A lone proline sat just past the end of one of the target's strands, beside an isoleucine and a histidine from another. The target was a DUF6465 family protein from Clostridium, possibly a single domain of it, and its partner was an 85-residue minibinder.

The target sequence was: MKSKICIQHDGKEVTSNQLLNMFREFWKQTGKKVKDVKNVNLYFVPSQNKCYWIASTFKGEEKGEFEV

The binder began as: DEEEEDDEDDIKFNIIVVYNGNAFYFNPNPDDDDGTVTIVVRVDGLTFRFELSKKDAEKVAEALKGAKSAEEFIAILIAALAALA

Co-folded model of the target and the binder:
Amino acid sequence: MKSKICIQHDGKEVTSNQLLNMFREFWKQTGKKVKDVKNVNLYFVPSQNKCYWIASTFKGEEKGEFEV
Amino acid sequence: DEEEEDDEDDIKFNIIVVYNGNAFYFNPNPDDDDGTVTIVVRVDGLTFRFELSKKDAEKVAEALKGAKSAEEFIAILIAALAALA
């Protein structure tokens, strides 16, 4: 997947591709497979250097956060 | 060898950037590679950079011709980007 946006804040740069990949790696680290995920809403908060997420899977909805 | 996980997935992502009580919605759609136009937007110390096809960039540029203020420009830009989804 190609990066579609780049977000710069306070000298820090984060791309959409980086956010997507950070979620995928976080998800895998929990012992789960990305194939099970249908939709993900990523809520990036640059002032906090955090990304909150809501994932819809075949087994239900999950949510969490990771540091950016 | 078959050790490597599948990197292919059909996950549909929505990206919402939350800043200063505002939310900026982006749908990272797949695009062809026949040339892209980069659009850069600054909102109170936050900079967005978008890569759009020429066709989509023309739609956004046409919508922006009506903007009369920085707030209107950003609102129109975000609406136009959402409509491309």

Nothing was measured at the bench: every structure and every effect on binding came from a model.

That proline was the target's P46. Binder strand 1 paired with target residues 38 to 44, strand 4 paired with target residues 4 to 8, and an acidic binder loop met target R24, K28 and K35. Each mutant was built on the best design so far, which I will call the reference.

I11L/I15L was predicted to be harmless. Binder L11, just before strand 1, added target L20 and F23 to its contacts, while L15, within the strand, traded target L20 for L19. Binder F13 lost target F23 and R24, so the hydrophobic packing seemed rearranged more than improved. The reference stayed.

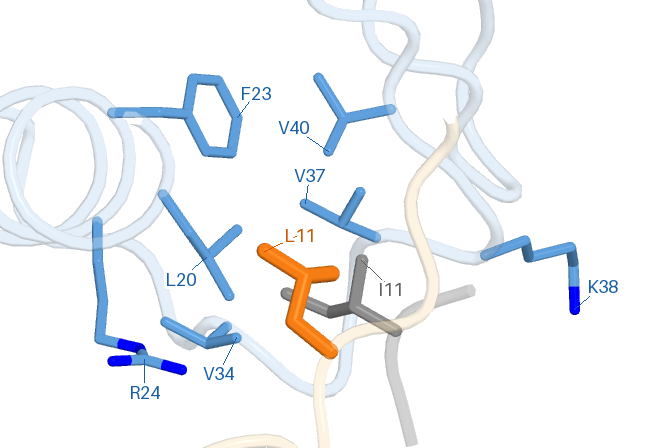
I11L near target L20, F23, V34, V37 and V40, with the old side chain gray, the new one orange and target residues blue. Dashes in these pictures mark polar contacts in a single prediction; the text follows the consensus of the predictions, so the two can differ.

With I11L/P28V, predicted affinity decreased. The model could not place this mutant reliably, and it was dropped. Binder P28 had made no steady target contact, but proline restricts a loop's shape. Since L11 had just been tolerated, I suspected the lost proline, though it was never changed alone.

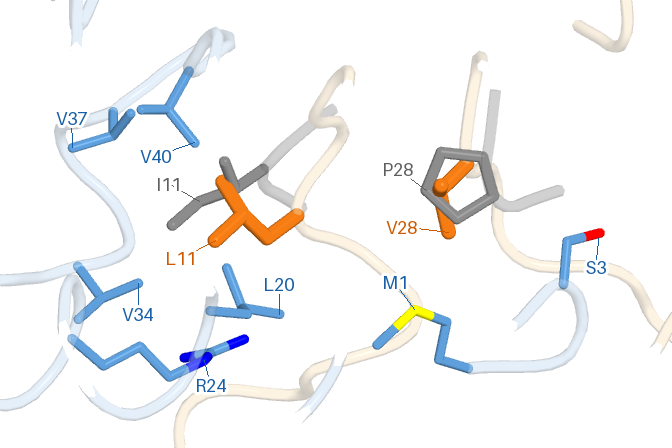
I11L/P28V with target S3, L20, V34 and V40.

I15L/N29A/D33L was superior by the score and became the reference. In a binder loop, N29 had lacked steady contact, whereas A29 lay against target K2 and S3 and made a backbone hydrogen bond to S3. Nearby L33 only brushed the target, and L15 kept target S16 and L42 but lost L20. The new loop anchor was a plausible cause, although no swap was isolated.

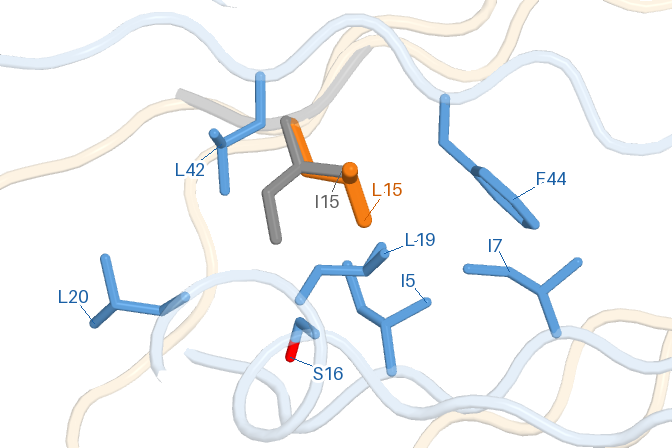
I15L among target S16, L19, L20 and L42.

L46F/E51L/A85D was predicted to be very harmful and was discarded. No trustworthy complex emerged. On binder strand 4, L46 had nestled against target I7, H9 and P46, and E51 had paired with target K4; terminal A85 had only grazed target M1. Phenylalanine may have crowded the proline patch, or removing an acid beside a lysine may have mattered.

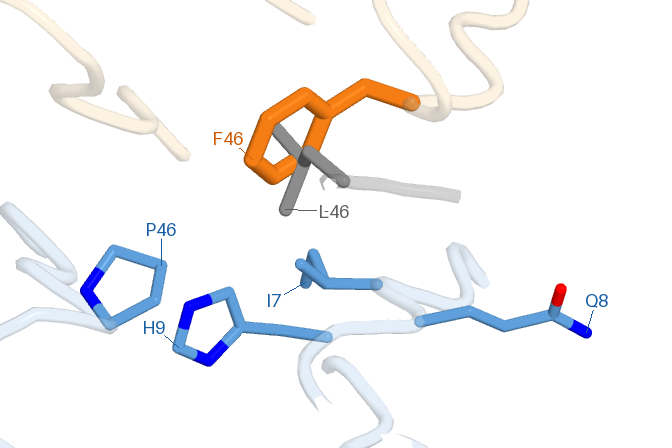
L46F facing target I7, H9 and P46.

L33M/A85G left predicted affinity essentially unchanged. The binder's flexible M33 reached target K4, where leucine had skimmed K2 and S3, and G85 remained at the fringe of target M1. Binder E8 also gained a salt bridge to target K28. These additions brought no clear benefit, and the reference stood.

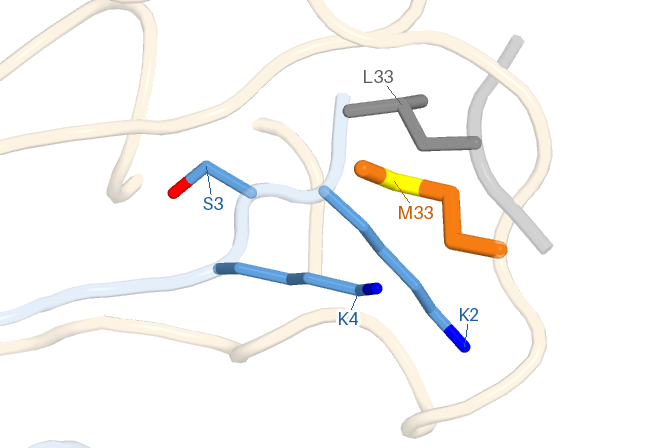
L33M beside target K2, S3 and K4.

I16Q/E51S was far inferior by the score and was rejected. Its position on the target was uncertain. In strand 1, binder I16 had rested on target N41 and Y43 while bonding to the backbone of L42 and F44. Glutamine is more polar and less inclined to form strands, which could have weakened that pairing. However, binder E51 had again been replaced too.

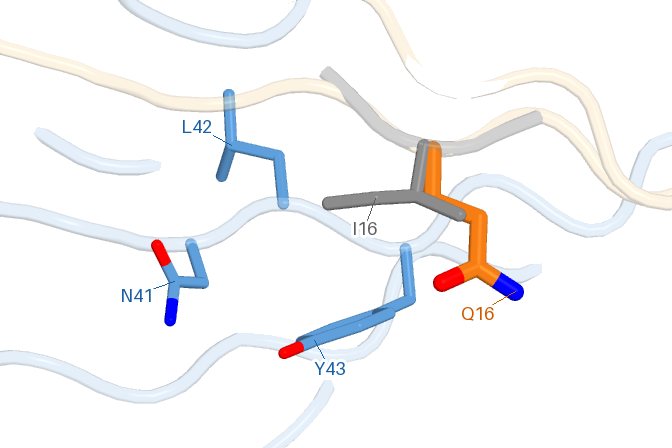
I16Q next to target N41, L42 and Y43.

For L46T/R49H, predicted affinity decreased sharply. This mutant also lacked a dependable pose and went no further. At binder position 46, threonine offered less hydrophobic surface than leucine for target I7 and P46. Along the same strand, binder R49 had lain over target C6 and formed a salt bridge with E13, something the shorter, mostly neutral histidine would struggle to reproduce.

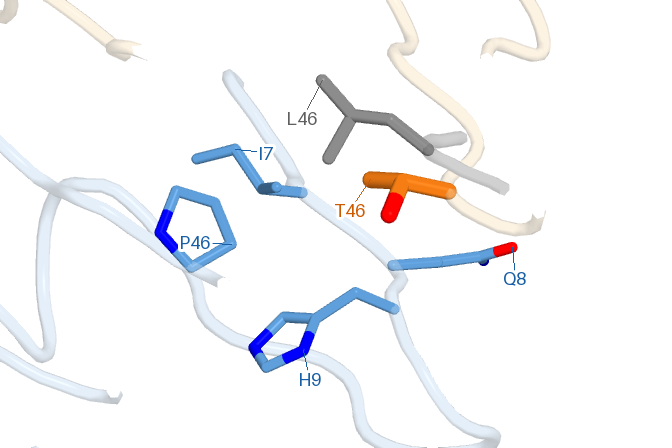
L46T facing target I7, Q8, H9 and P46.

D7E/F50I was far superior by the score and took over as the reference. Binder position 7, in the acidic loop, had no steady contact either way. On strand 4, F50 had pressed against target I5, whereas I50 only grazed K4 and I5, and binder R49 lost its bridge to target E13. The contacts did not explain the gain; perhaps the beta-branched isoleucine suited the binder's own sheet.

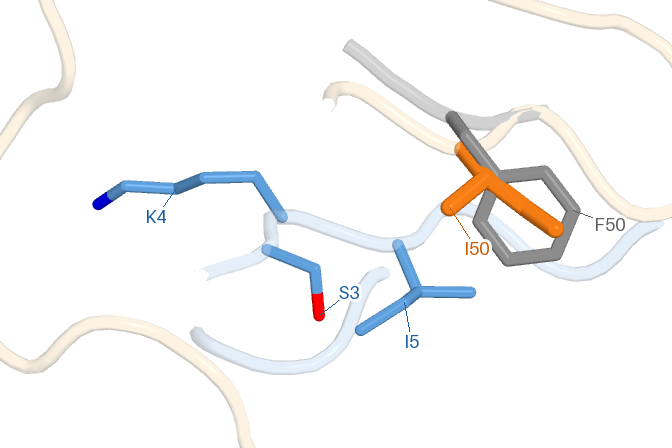
F50I near target S3, K4 and I5.

K12N/F26A/L33D was predicted to be severely harmful and was set aside. The model found no convincing arrangement. Binder K12 had lain along target N39, F26 on strand 2 had covered target I5, and loop residue L33 had touched target S3. Removing the large aromatic ring could have left a cavity, but the other swaps might have shared the blame.

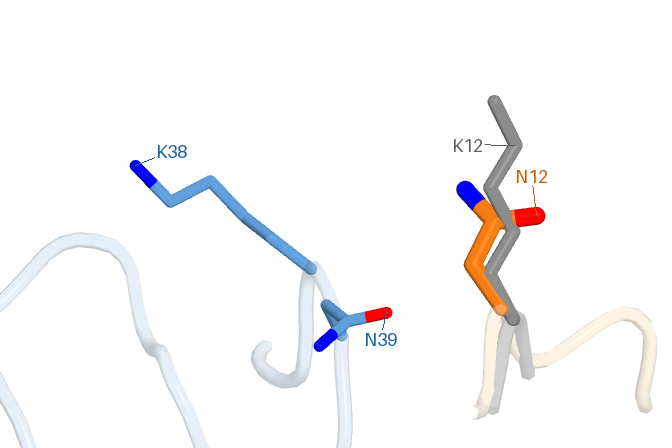
K12N beside target K38 and N39.

V17I/N27P decreased predicted affinity greatly and was not kept. On strand 1, binder I17 retained valine's contacts with target I7 and P46 and added F44. Loop position 27 had no steady contact before or after, yet its binder neighbour P28 lost target I5. Either crowding from the extra carbon or a loop distorted by consecutive prolines might have been responsible.

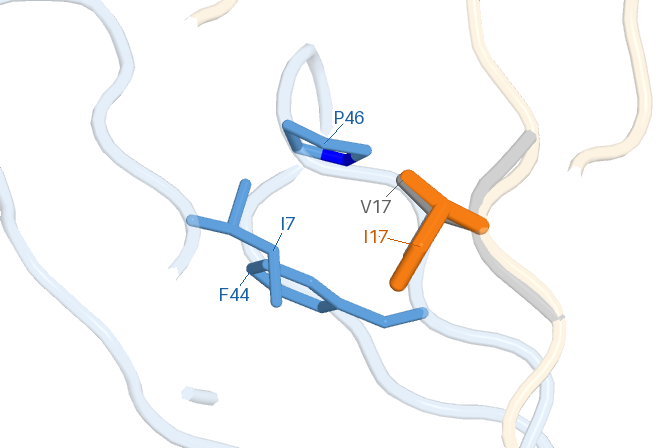
V17I among target I7, F44 and P46.

E8L/K12Q was level with the reference by the score and did not replace it. Binder L8 found target V34, where the loop's glutamate had only brushed R24. Binder Q12 stopped leaning on target N39 but preserved the backbone bond to V40, suggesting that strand pairing here did not require lysine.

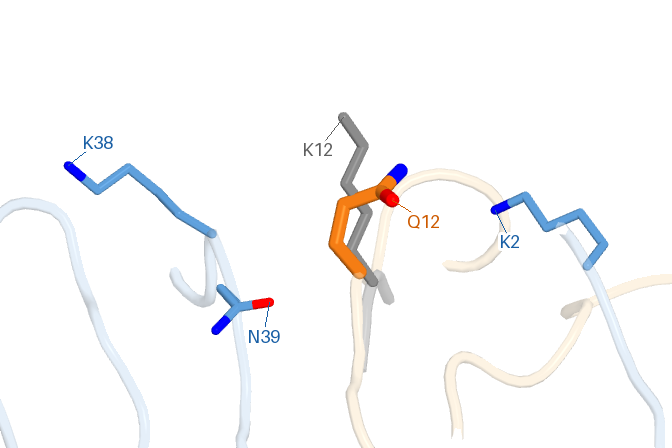
K12Q with target K2, K38 and N39.

L52F/D56E was predicted to be strongly harmful and was abandoned. Neither original residue had held a steady contact. Now binder F52, on strand 4, met target S3, while E56, in helix 1, touched target M1 and K2 and hydrogen-bonded to the K2 backbone. These added contacts did not account for the loss; strain within the binder was one possibility.

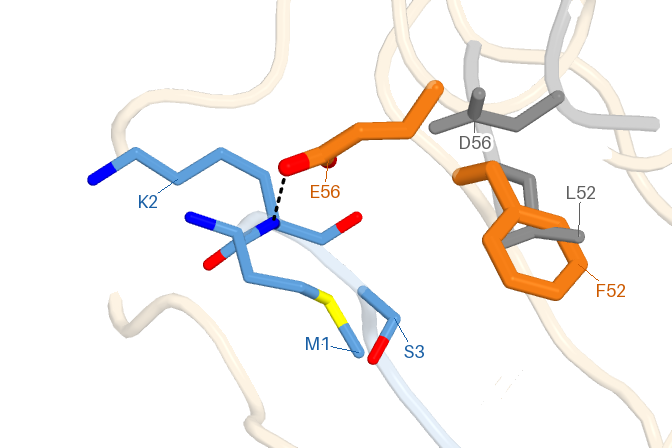
L52F/D56E near target M1, K2 and S3.

With F48M/I50K, predicted affinity decreased steeply, so the reference remained. No binding mode could be assigned with confidence. Binder F48 had covered target I7, and I50 had sat at the edge of target I5. Losing a rigid ring and introducing a charge on this hydrophobic face of strand 4 probably suited it poorly.

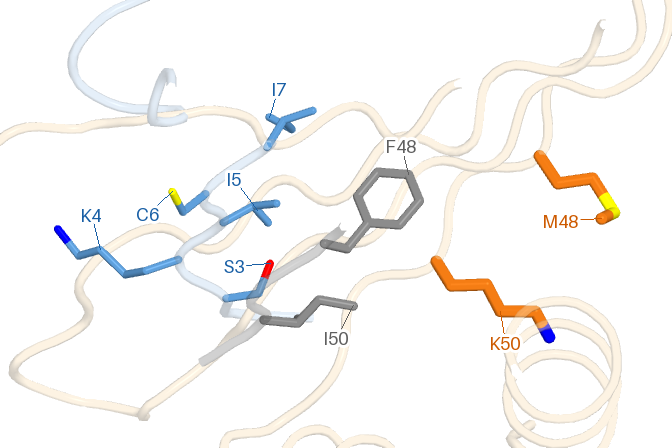
F48M/I50K laid onto the earlier design's pose, with target K4, I5, C6 and I7.

F13V/D31G was predicted to be helpful and became the reference. On strand 1, binder V13 gave up target S16 but kept L20, V40 and L42, and neighbouring K12 regained a backbone bond to target K38. Binder G31 hydrogen-bonded through its backbone to target K4, where aspartate had made no steady contact. A smaller strand residue and a more pliable loop may each have let the backbones meet.

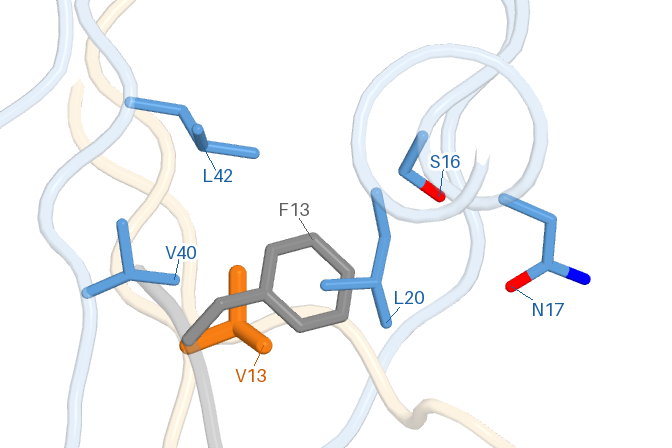
F13V among target S16, L20, V40 and L42.

V18I/N27P was inferior by the score and was not carried forward. Binder I18 kept the strand bond to target F44 and added contact with V45. But binder N27 had by now acquired a backbone bond to target S3, and with proline, which has no amide hydrogen, both that bond and the one from binder A29 disappeared. N27P had featured in two losses, making it the likelier culprit.

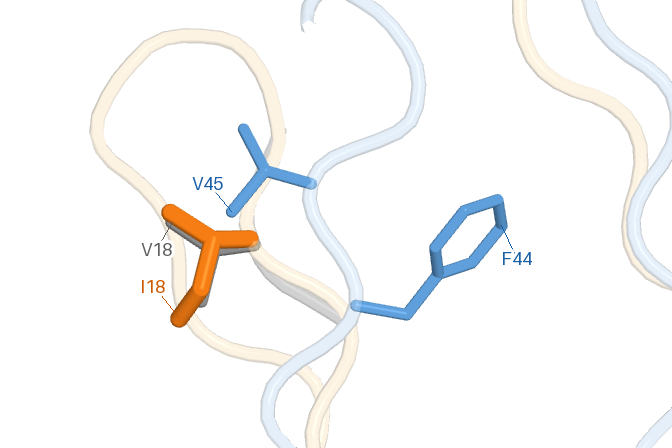
V18I beside target F44 and V45.

D6S/D9K made no real difference to predicted affinity, and the reference held. The binder loop lost the salt bridges from D6 to target K28 and from D9 to target R24, while binder I11 took over D9's contact with target V34. Those presumably exposed charge pairs seemed to contribute little.

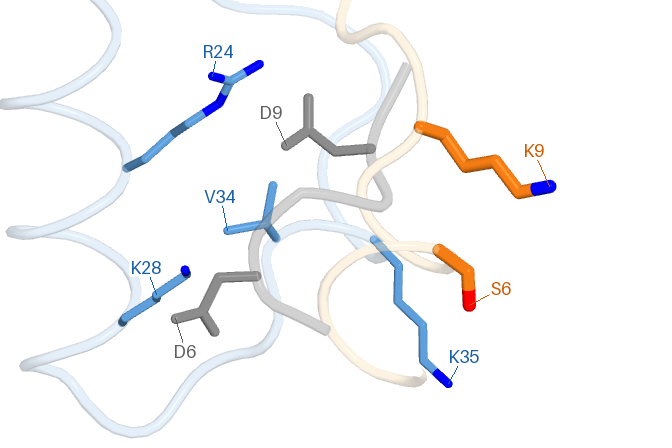
D6S/D9K near target R24, K28, V34 and K35.

The best design overall carried D7E/F13V/I15L/N29A/D31G/D33L/F50I. It was far superior to the start by the score, and its interface was predicted with confidence.

Its sequence was: DEEEEDEEDDIKVNLIVVYNGNAFYFNPAPGDLDGTVTIVVRVDGLTFRIELSKKDAEKVAEALKGAKSAEEFIAILIAALAALA

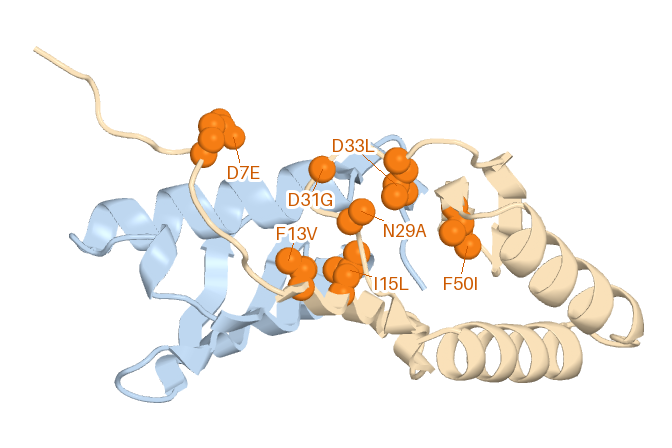
The final complex, with the target pale blue, the binder pale orange and side chains that differ from the start as orange spheres.

So what did this target want? The predictions favored backbone pairing on two fronts: binder residues 12, 14, 16 and 18 along target K38 to F44, and binder residues 47, 49 and 51 along target Q8, C6 and K4. They favored hydrophobic side chains around those seams, with binder V13 and L15 on target L42, I16 on target Y43, V17 and L46 at target P46, F48 on target I7, F26 on target I5, and isoleucine at binder position 50. They also favored a binder loop that kept P28 and used small residues at 29 and 31 to approach target S3 and K4.

Because swaps came in groups, the warnings were tentative. The predictions went against proline at binder position 27, polar replacements at 16, 46 and 50, extra bulk at 46 and 52, and the loss of F26, F48, R49 or E51. Salt bridges from the acidic loop looked dispensable, and extra contacts alone did not ensure higher predicted affinity.